# Side-chain swaps in a nanobody designed against TTC19

The target is mitochondrial tetratricopeptide repeat protein 19 (TTC19) from Eupercaria, possibly just one domain of it: MSDLATVLDLRGLHAEALALVRRAVDLSRSAGHPDQHVLLGNMAGILLHTGRLEDSVRFYLEALGLARQAGDQEAVDQIHLGLQEVKKRDQERKEKEEAAQK

The starting nanobody is: QVKLQESGGGLVQPGGSLRLSCASSVPVDEFVAMGWYRQAPGKQRELVAGITFLGSTNYADSVKGRFTISRDDAKNTVFLQMNSLTTEDTAVYYCNALLFSESSFYQYWGQGTQVTVSS

Co-folded model of the target and the binder:
């Protein structure tokens, strides 16, 4: 599931990739797999790289909740770095909008 | 010192509406996310609705289409509009906010406000 979603994203099938990641997380949650937060974090990174900042934040925040429950500090640290990058890109977007208004 | 204060809870008949408010002691646009959780007697606390600093919203399936989260930066307040209430919505509702710093995340909770849906 996770590898297929990554391939679909690289081929520009973002909506399908999102649906597959969501389904994989739901199935992993039901089966008790410890990697749900990793899947969500990877998806958030893909969304960030494609400029979908709003969706990226949503996936990072879900991943953060699960990473904390799992006690996975490495994942928490990676999510923190990802959210820092989202904030930076959002600020750059706002600065471009202000400049365009002049 | 971040402080969150809920208000707007109370007793309402099935089918009725309530609006919860969560006032913040700091600008609400400083949080990476804010949201509402609820806890019914004997149940685990569950997410009801969330809103991110970019304005994206998410809802629990059980409230989708009935509840609306919104943010008013001028009032430093997050709202939860609750329509078409049922007895299953009876719970204590908590405001939650996630502050993001350069090195860590900080989570803040309000004290909770009781919502009771009863004929």
């Amino acid at each position: 599931m996770s590898d297929l979603a990554t391939v679909l994203d690289l081929r520009g099938l973002h909506a399908e990739a999102l649906a597959l990641v969501r389904r994989a997380v739901d199935l992993s949650r039901s089966a008790g797999h410890p990697d749900q937060h990793v899947l969500l974090g990877n998806m958030a990174g893909i969304l960030l790289h494609t400029g979908r900042l709003e969706d990226s934040v949503r996936f990072y925040l879900e991943a953060l909740g699960l990473a904390r429950q799992a006690g996975d500090q490495e994942a928490v640290d990676q999510i923190h770095l990802g959210l820092q990058e989202v904030k930076k890109r959002d600020q750059e977007r706002k600065e471009k909008e202000e400049a365009a208004q002049k | 010192q971040v402080k969150l204060q809920e208000s707007g809870g109370g007793l309402v008949q099935p089918g009725g509406s309530l609006r919860l408010s969560c006032a913040s002691s700091v600008p609400v646009d400083e949080f990476v996310a804010m949201g509402w959780y609820r806890q019914a007697p004997g149940k685990q606390r569950e997410l009801v609705a969330g809103i991110t600093f970019l304005g994206s919203t998410n809802y629990a399936d059980s409230v989708k289409g009935r509840f609306t989260i919104s943010r008013d930066d001028a009032k430093n307040t997050v709202f939860l509009q609750m329509n078409s209430l049922t007895t299953e919505d009876t719970a204590v509702y908590y405001c939650n906010a996630l502050l993001f710093s350069e090195s860590s995340f900080y989570q803040y909770w309000g004290q909770g406000t009781q919502v009771t849906v009863s004929s």

The site is helical. The target offers hydrophobic side chains such as L53, V57, L61, L64, V76 and L83, alongside polar and charged ones such as E54, R58, R68, H80, Q84, K87 and D90. The nanobody starts with T52, F53 and L54 of CDR2 against the region around target V57, while CDR3 lies around target H80. Numbering runs sequentially along each chain and follows no antibody scheme.

All structures and outcomes here are computed predictions, and real binding may differ. Each variant is built on and compared with the template, meaning the best design so far, and swaps always refer to the nanobody.

## The aromatic residues of CDR2 and CDR3

The first variant combines F53->Y with F105->V, and the modelled interface deteriorates sharply. In the template, F53 rests against target V57 and K87, while F105 covers target L64, V76, H80 and L83. The variant cannot be placed reliably, so there are no new contacts to inspect. The added hydroxyl or the lost ring could be responsible.

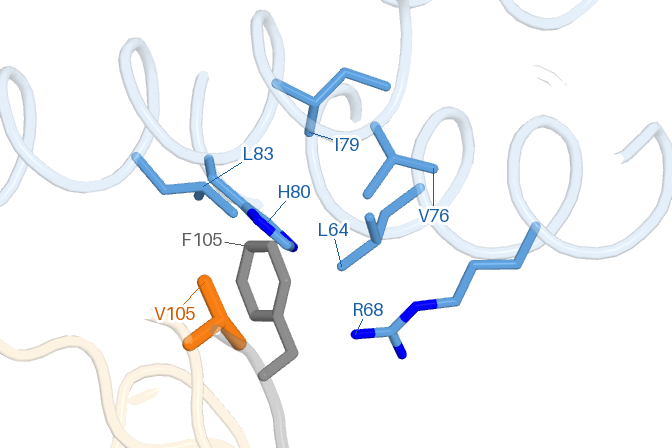
F105->V near target L64, V76, H80 and L83, with the old side chain gray, the new one orange and target residues blue. In every panel, a dashed line is a polar contact in that particular model; the text follows the consensus of the predictions, so the two can differ.

With S56->R and F100->R, the modelled interface deteriorates. The nanobody adopts a different pose: R100 lies against target L61 and E62, away from the H80, L83, Q84 and K87 that F100 contacts. R56, replacing a serine that only grazes target E54, hydrogen-bonds to the backbone of target L8 but comes close to target R58. Like charges may be part of the problem, though the two arginines cannot be judged separately.

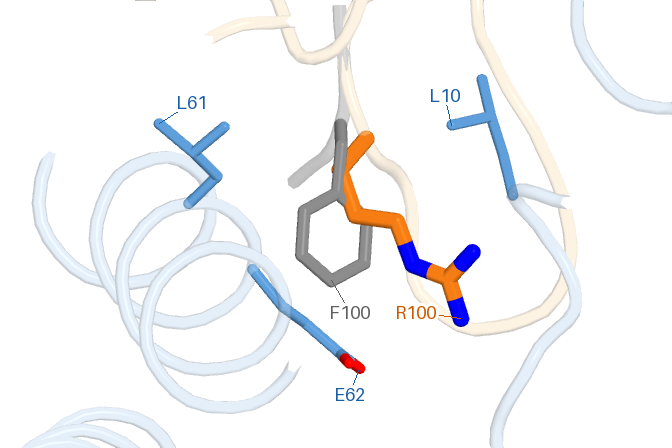
F100->R with target L10, L61 and E62, the old binder overlaid on the new pose.

## CDR1 and the loop around target H80

Next come V32->I and F100->H, and the modelled interface improves. In CDR1, V32 only brushes target L61 and L83, whereas the longer I32 settles against L83. H100 keeps the phenylalanine's packing partners and adds hydrogen bonds to target H80, including its backbone, and to K87. Nanobody E102 gains a backbone hydrogen bond to H80, while S101 and S104 lose theirs.

A ring that can also hydrogen-bond plausibly suits this partly polar patch, but the credit belongs to the pair. Both swaps enter the template.

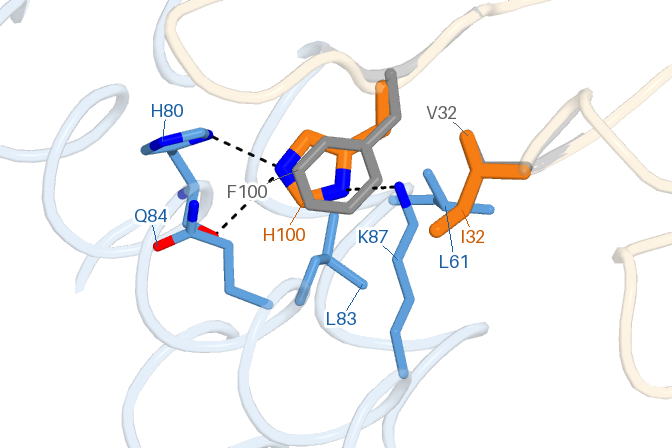
F100->H and V32->I among target L61, H80, L83, Q84 and K87.

The modelled interface improves again with S104->G, which is also carried forward. Serine and glycine both make only glancing contact with target H80, and nanobody E102 loses a backbone hydrogen bond to target Q84, so the contacts do not explain the gain. Glycine may let the loop bend more comfortably.

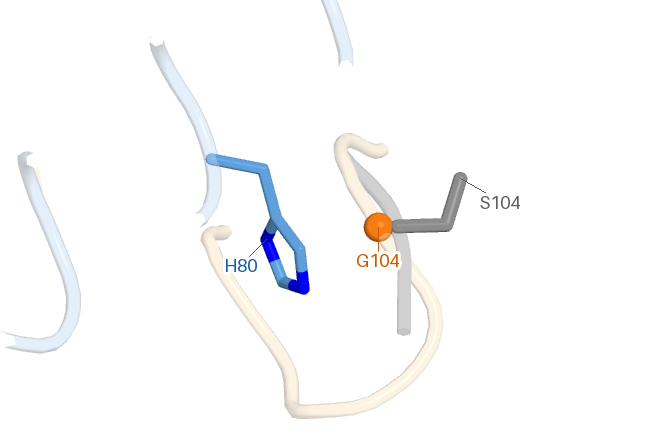
S104->G beside target H80.

Swapping V28->I and A33->E in CDR1 leaves the modelled interface about the same. Position 28 has no lasting target contact with either residue. E33 leans on target L61 more than alanine does, but nanobody F105 loses a contact with target I79 that it has in the current template. Neither swap is kept.

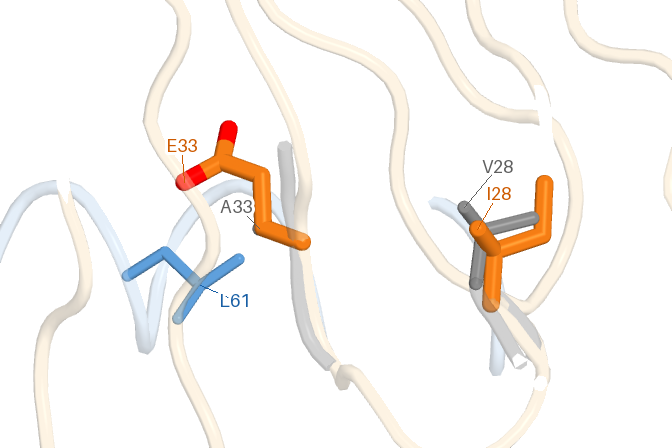
A33->E and V28->I, with target L61.

## CDR3 and the edges of the site

F105->D on its own makes the modelled interface deteriorate severely. The template's ring spans target L64, V76, I79, H80 and L83, and with aspartate no dependable pose emerges. A short, charged side chain probably covers too little of this largely hydrophobic surface and is costly to strip of water.

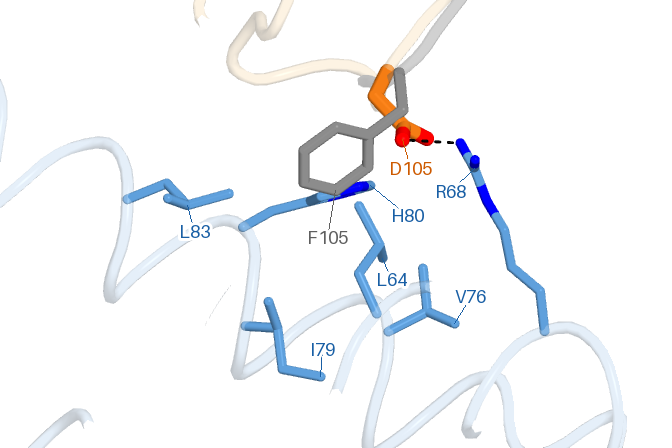
F105->D with target L64, R68, V76, I79, H80 and L83.

For S56->T with S103->D, the modelled interface holds steady. S56 skims target E54 and R58, while T56 hydrogen-bonds to the E54 backbone and rests against R58. Position 103 stays clear of the target. The added contacts bring no net benefit, and the template stays.

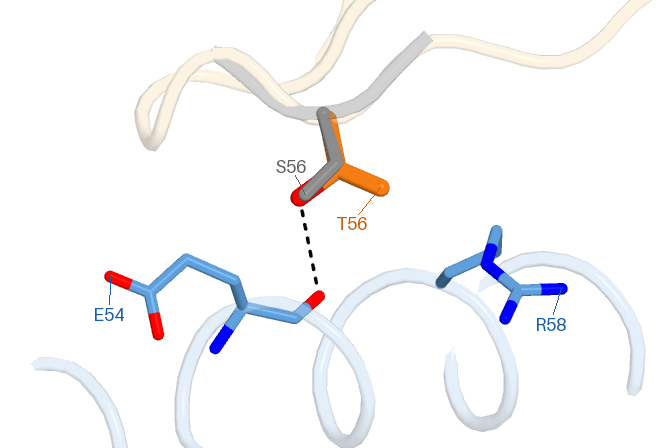
S56->T next to target E54 and R58.

Back in CDR3, F105->L leaves the modelled interface essentially unchanged. Leucine keeps target L64, H80 and L83, gives up V76 and I79, and makes a backbone hydrogen bond to R68. Nearby, nanobody I32 reaches target K87 and nanobody L98 closes on target L64. H100 trades a hydrogen bond to target H80 for one to the Q84 backbone, and E102 loses its bond to H80. A sizeable aliphatic side chain apparently can stand in for the ring, but the template keeps F105.

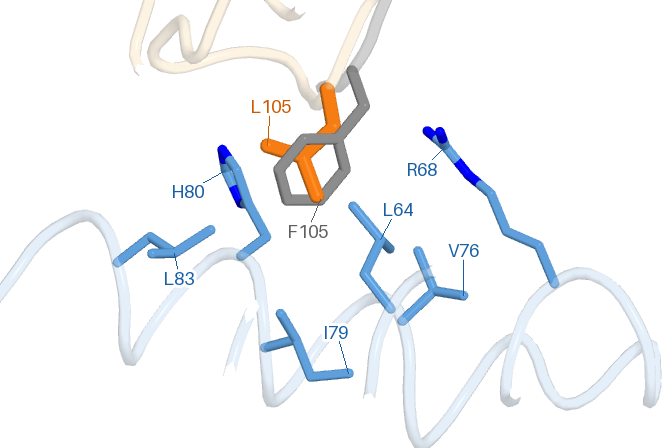
F105->L with target L64, R68, V76, I79, H80 and L83.

Tested alone, S103->D makes no real difference to the modelled interface. Serine has no steady partner and aspartate only grazes target H80, which suggests an exposed position that tolerates a negative charge.

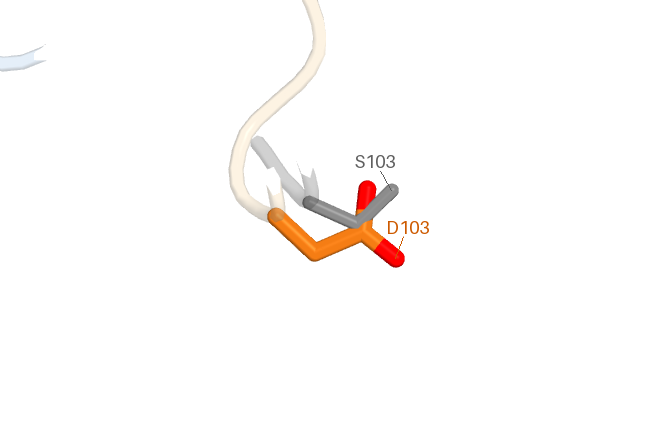
S103->D, with no target residue close enough to be drawn.

## Around target L61 and L83

When I32->F is paired with S56->T, the modelled interface deteriorates badly. The template has I32 against target L83 and S56 lightly touching target E54 and R58, but the variant has no trustworthy placement. Since T56 is tolerated in an earlier variant, the likelier cause is F32, whose ring may be too bulky for the space.

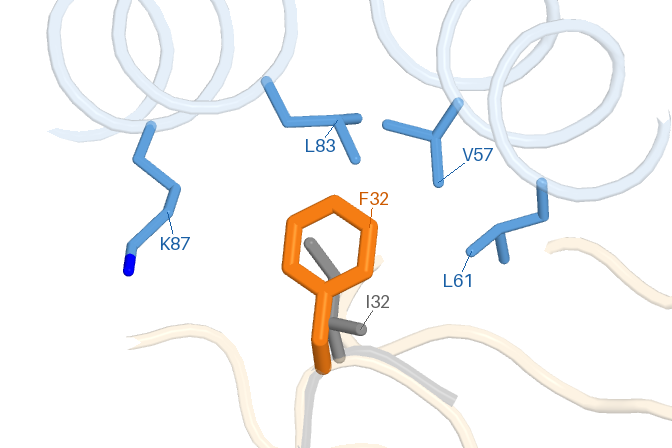
I32->F with target V57, L61, L83 and K87.

F53->I together with S56->D brings a large deterioration in the modelled interface. Again the pose is too uncertain to read. Isoleucine may not reproduce the flat ring's fit against target V57 and K87, and aspartate puts a charge near target E54 and R58. This variant alone cannot distinguish the two effects.

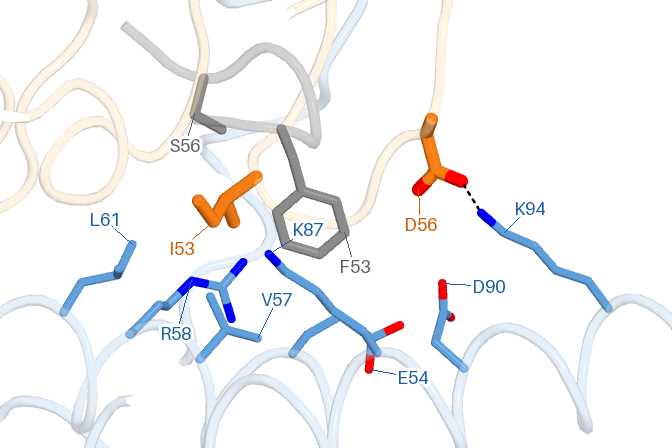
F53->I and S56->D with target E54, V57, R58, K87 and D90.

The modelled interface deteriorates steeply with L98->A and Y106->R. L98 lightly touches target L61, L64 and R68, and alanine no longer reaches them. Neither Y106 nor R106 has a stable target contact. Even so, nanobody F105 loses target V76, and nanobody Q107 loses its hydrogen bond to target R68. One or both of the original residues may help hold CDR3 in shape.

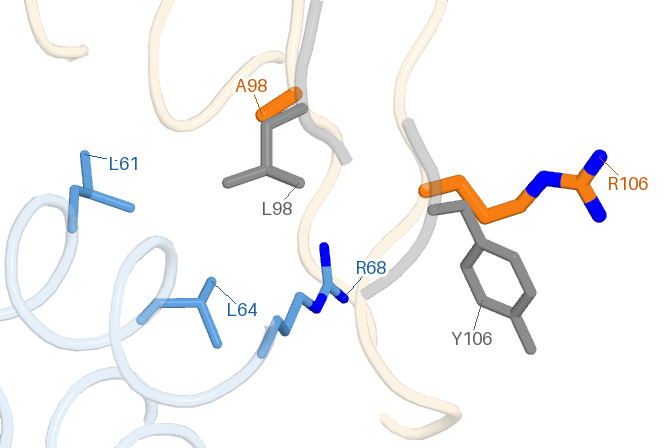
L98->A and Y106->R with target L61, L64 and R68.

## Along CDR3

After S101->L, the modelled interface is much as before. Leucine, like serine, only brushes target H80, so the extra hydrophobic bulk seems to find nothing to cover. The template keeps serine.

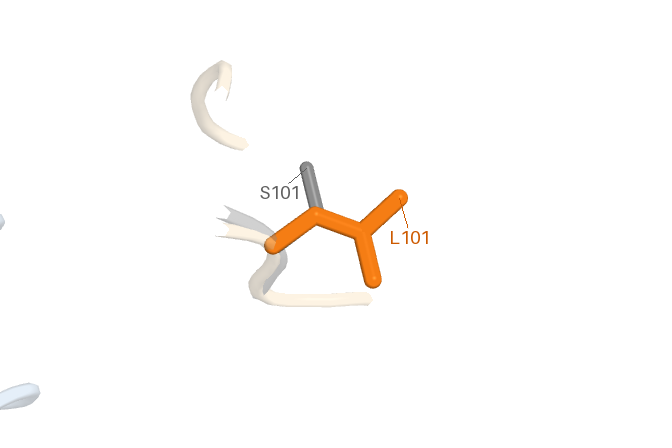
S101->L, with no target residue near enough to be shown.

Combining S101->T with F105->A makes the modelled interface deteriorate drastically. No reliable pose remains. S101 has only a marginal contact with target H80 and tolerates leucine, so suspicion falls on A105: a methyl group would leave most of the surface formed by target L64, V76, I79 and L83 uncovered.

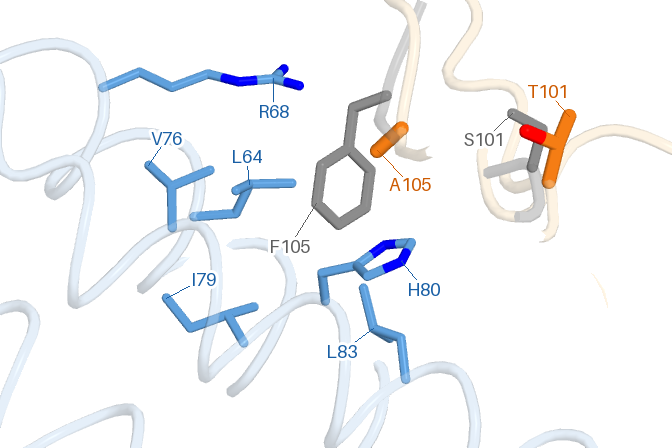
F105->A and S101->T with target L64, V76, I79, H80 and L83.

With E102->N and F105->V, the modelled interface deteriorates, though the nanobody still finds a pose. N102 preserves the backbone hydrogen bond to target H80. V105 gains a backbone hydrogen bond to target R68 but retains only L64 of the ring's packing partners, and nanobody Q107 loses its bond to R68. Valine looks too short for this patch, which also fits the first variant, although it is never tested alone.

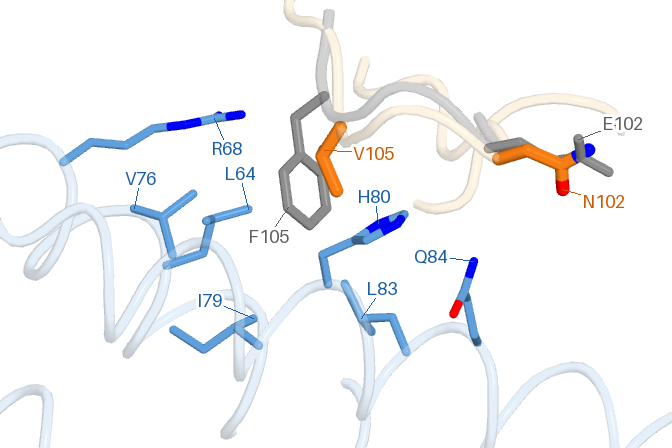
F105->V and E102->N with target L64, R68, V76, I79, H80, L83 and Q84.

## CDR2 near target E54

The single swap L54->Y causes the modelled interface to deteriorate greatly. Tyrosine keeps the leucine's contacts with target L53, E54 and D90, adds V57, and hydrogen-bonds to D90. These contacts do not explain the result. The larger ring might strain the fit, and a richer set of contacts evidently need not mean a better design.

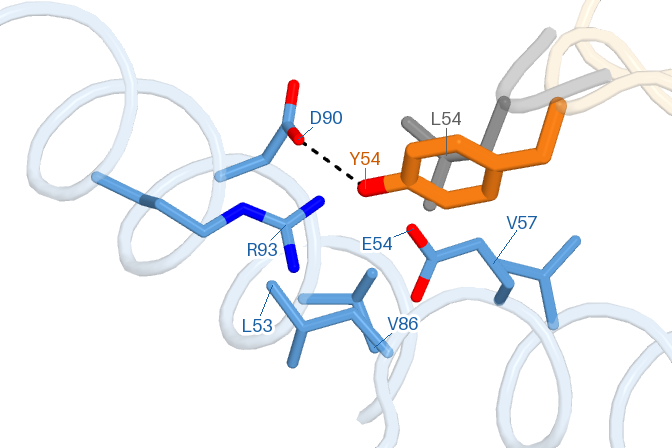
L54->Y with target L53, E54, V57, V86, D90 and R93.

S56->D alone leaves the modelled interface roughly level. Aspartate turns a faint contact into a salt bridge with target R58, whose benefit may be offset by lost hydration or by nearby target E54. This result also points to F53->I as the likelier cause of the deterioration when those two swaps are combined.

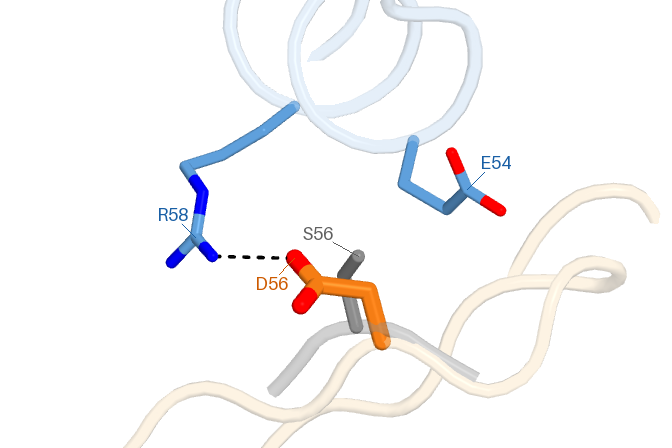
S56->D beside target E54 and R58.

## What the target wants from a binder

The best design overall carries V32->I, F100->H and S104->G: QVKLQESGGGLVQPGGSLRLSCASSVPVDEFIAMGWYRQAPGKQRELVAGITFLGSTNYADSVKGRFTISRDDAKNTVFLQMNSLTTEDTAVYYCNALLHSESGFYQYWGQGTQVTVSS

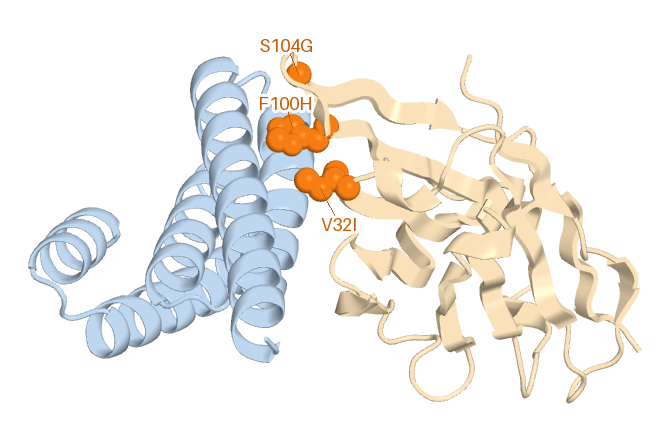
The whole final complex, with the target pale blue, the nanobody pale orange and side chains that differ from the start as orange spheres.

Its modelled interface is greatly improved over the start, although the prediction is only moderately confident.

The predictions favor a large hydrophobic side chain at nanobody position 105, over the target surface around L64 and L83. Phenylalanine and leucine do about equally well, while every variant with valine, alanine or aspartate there does worse. They also favor histidine at 100, packing and hydrogen-bonding between target H80 and K87, together with isoleucine at 32 against target L83. Glycine is preferred to serine at 104.

In CDR2, the favored arrangement keeps T52 and F53 against target V57, and L54 against target L53, E54 and D90. In CDR3, E102 bonds to target H80 through its backbone and Q107 bonds to target R68. L98 and Y106 are best retained despite their sparse contacts.

The predictions argue against tyrosine at 54, against arginines at 56 and 100 together, and probably against phenylalanine at 32 and isoleucine at 53. Nanobody positions 28, 33, 56, 101 and 103 accept some swaps, but the extra contacts formed among them bring no predicted gain.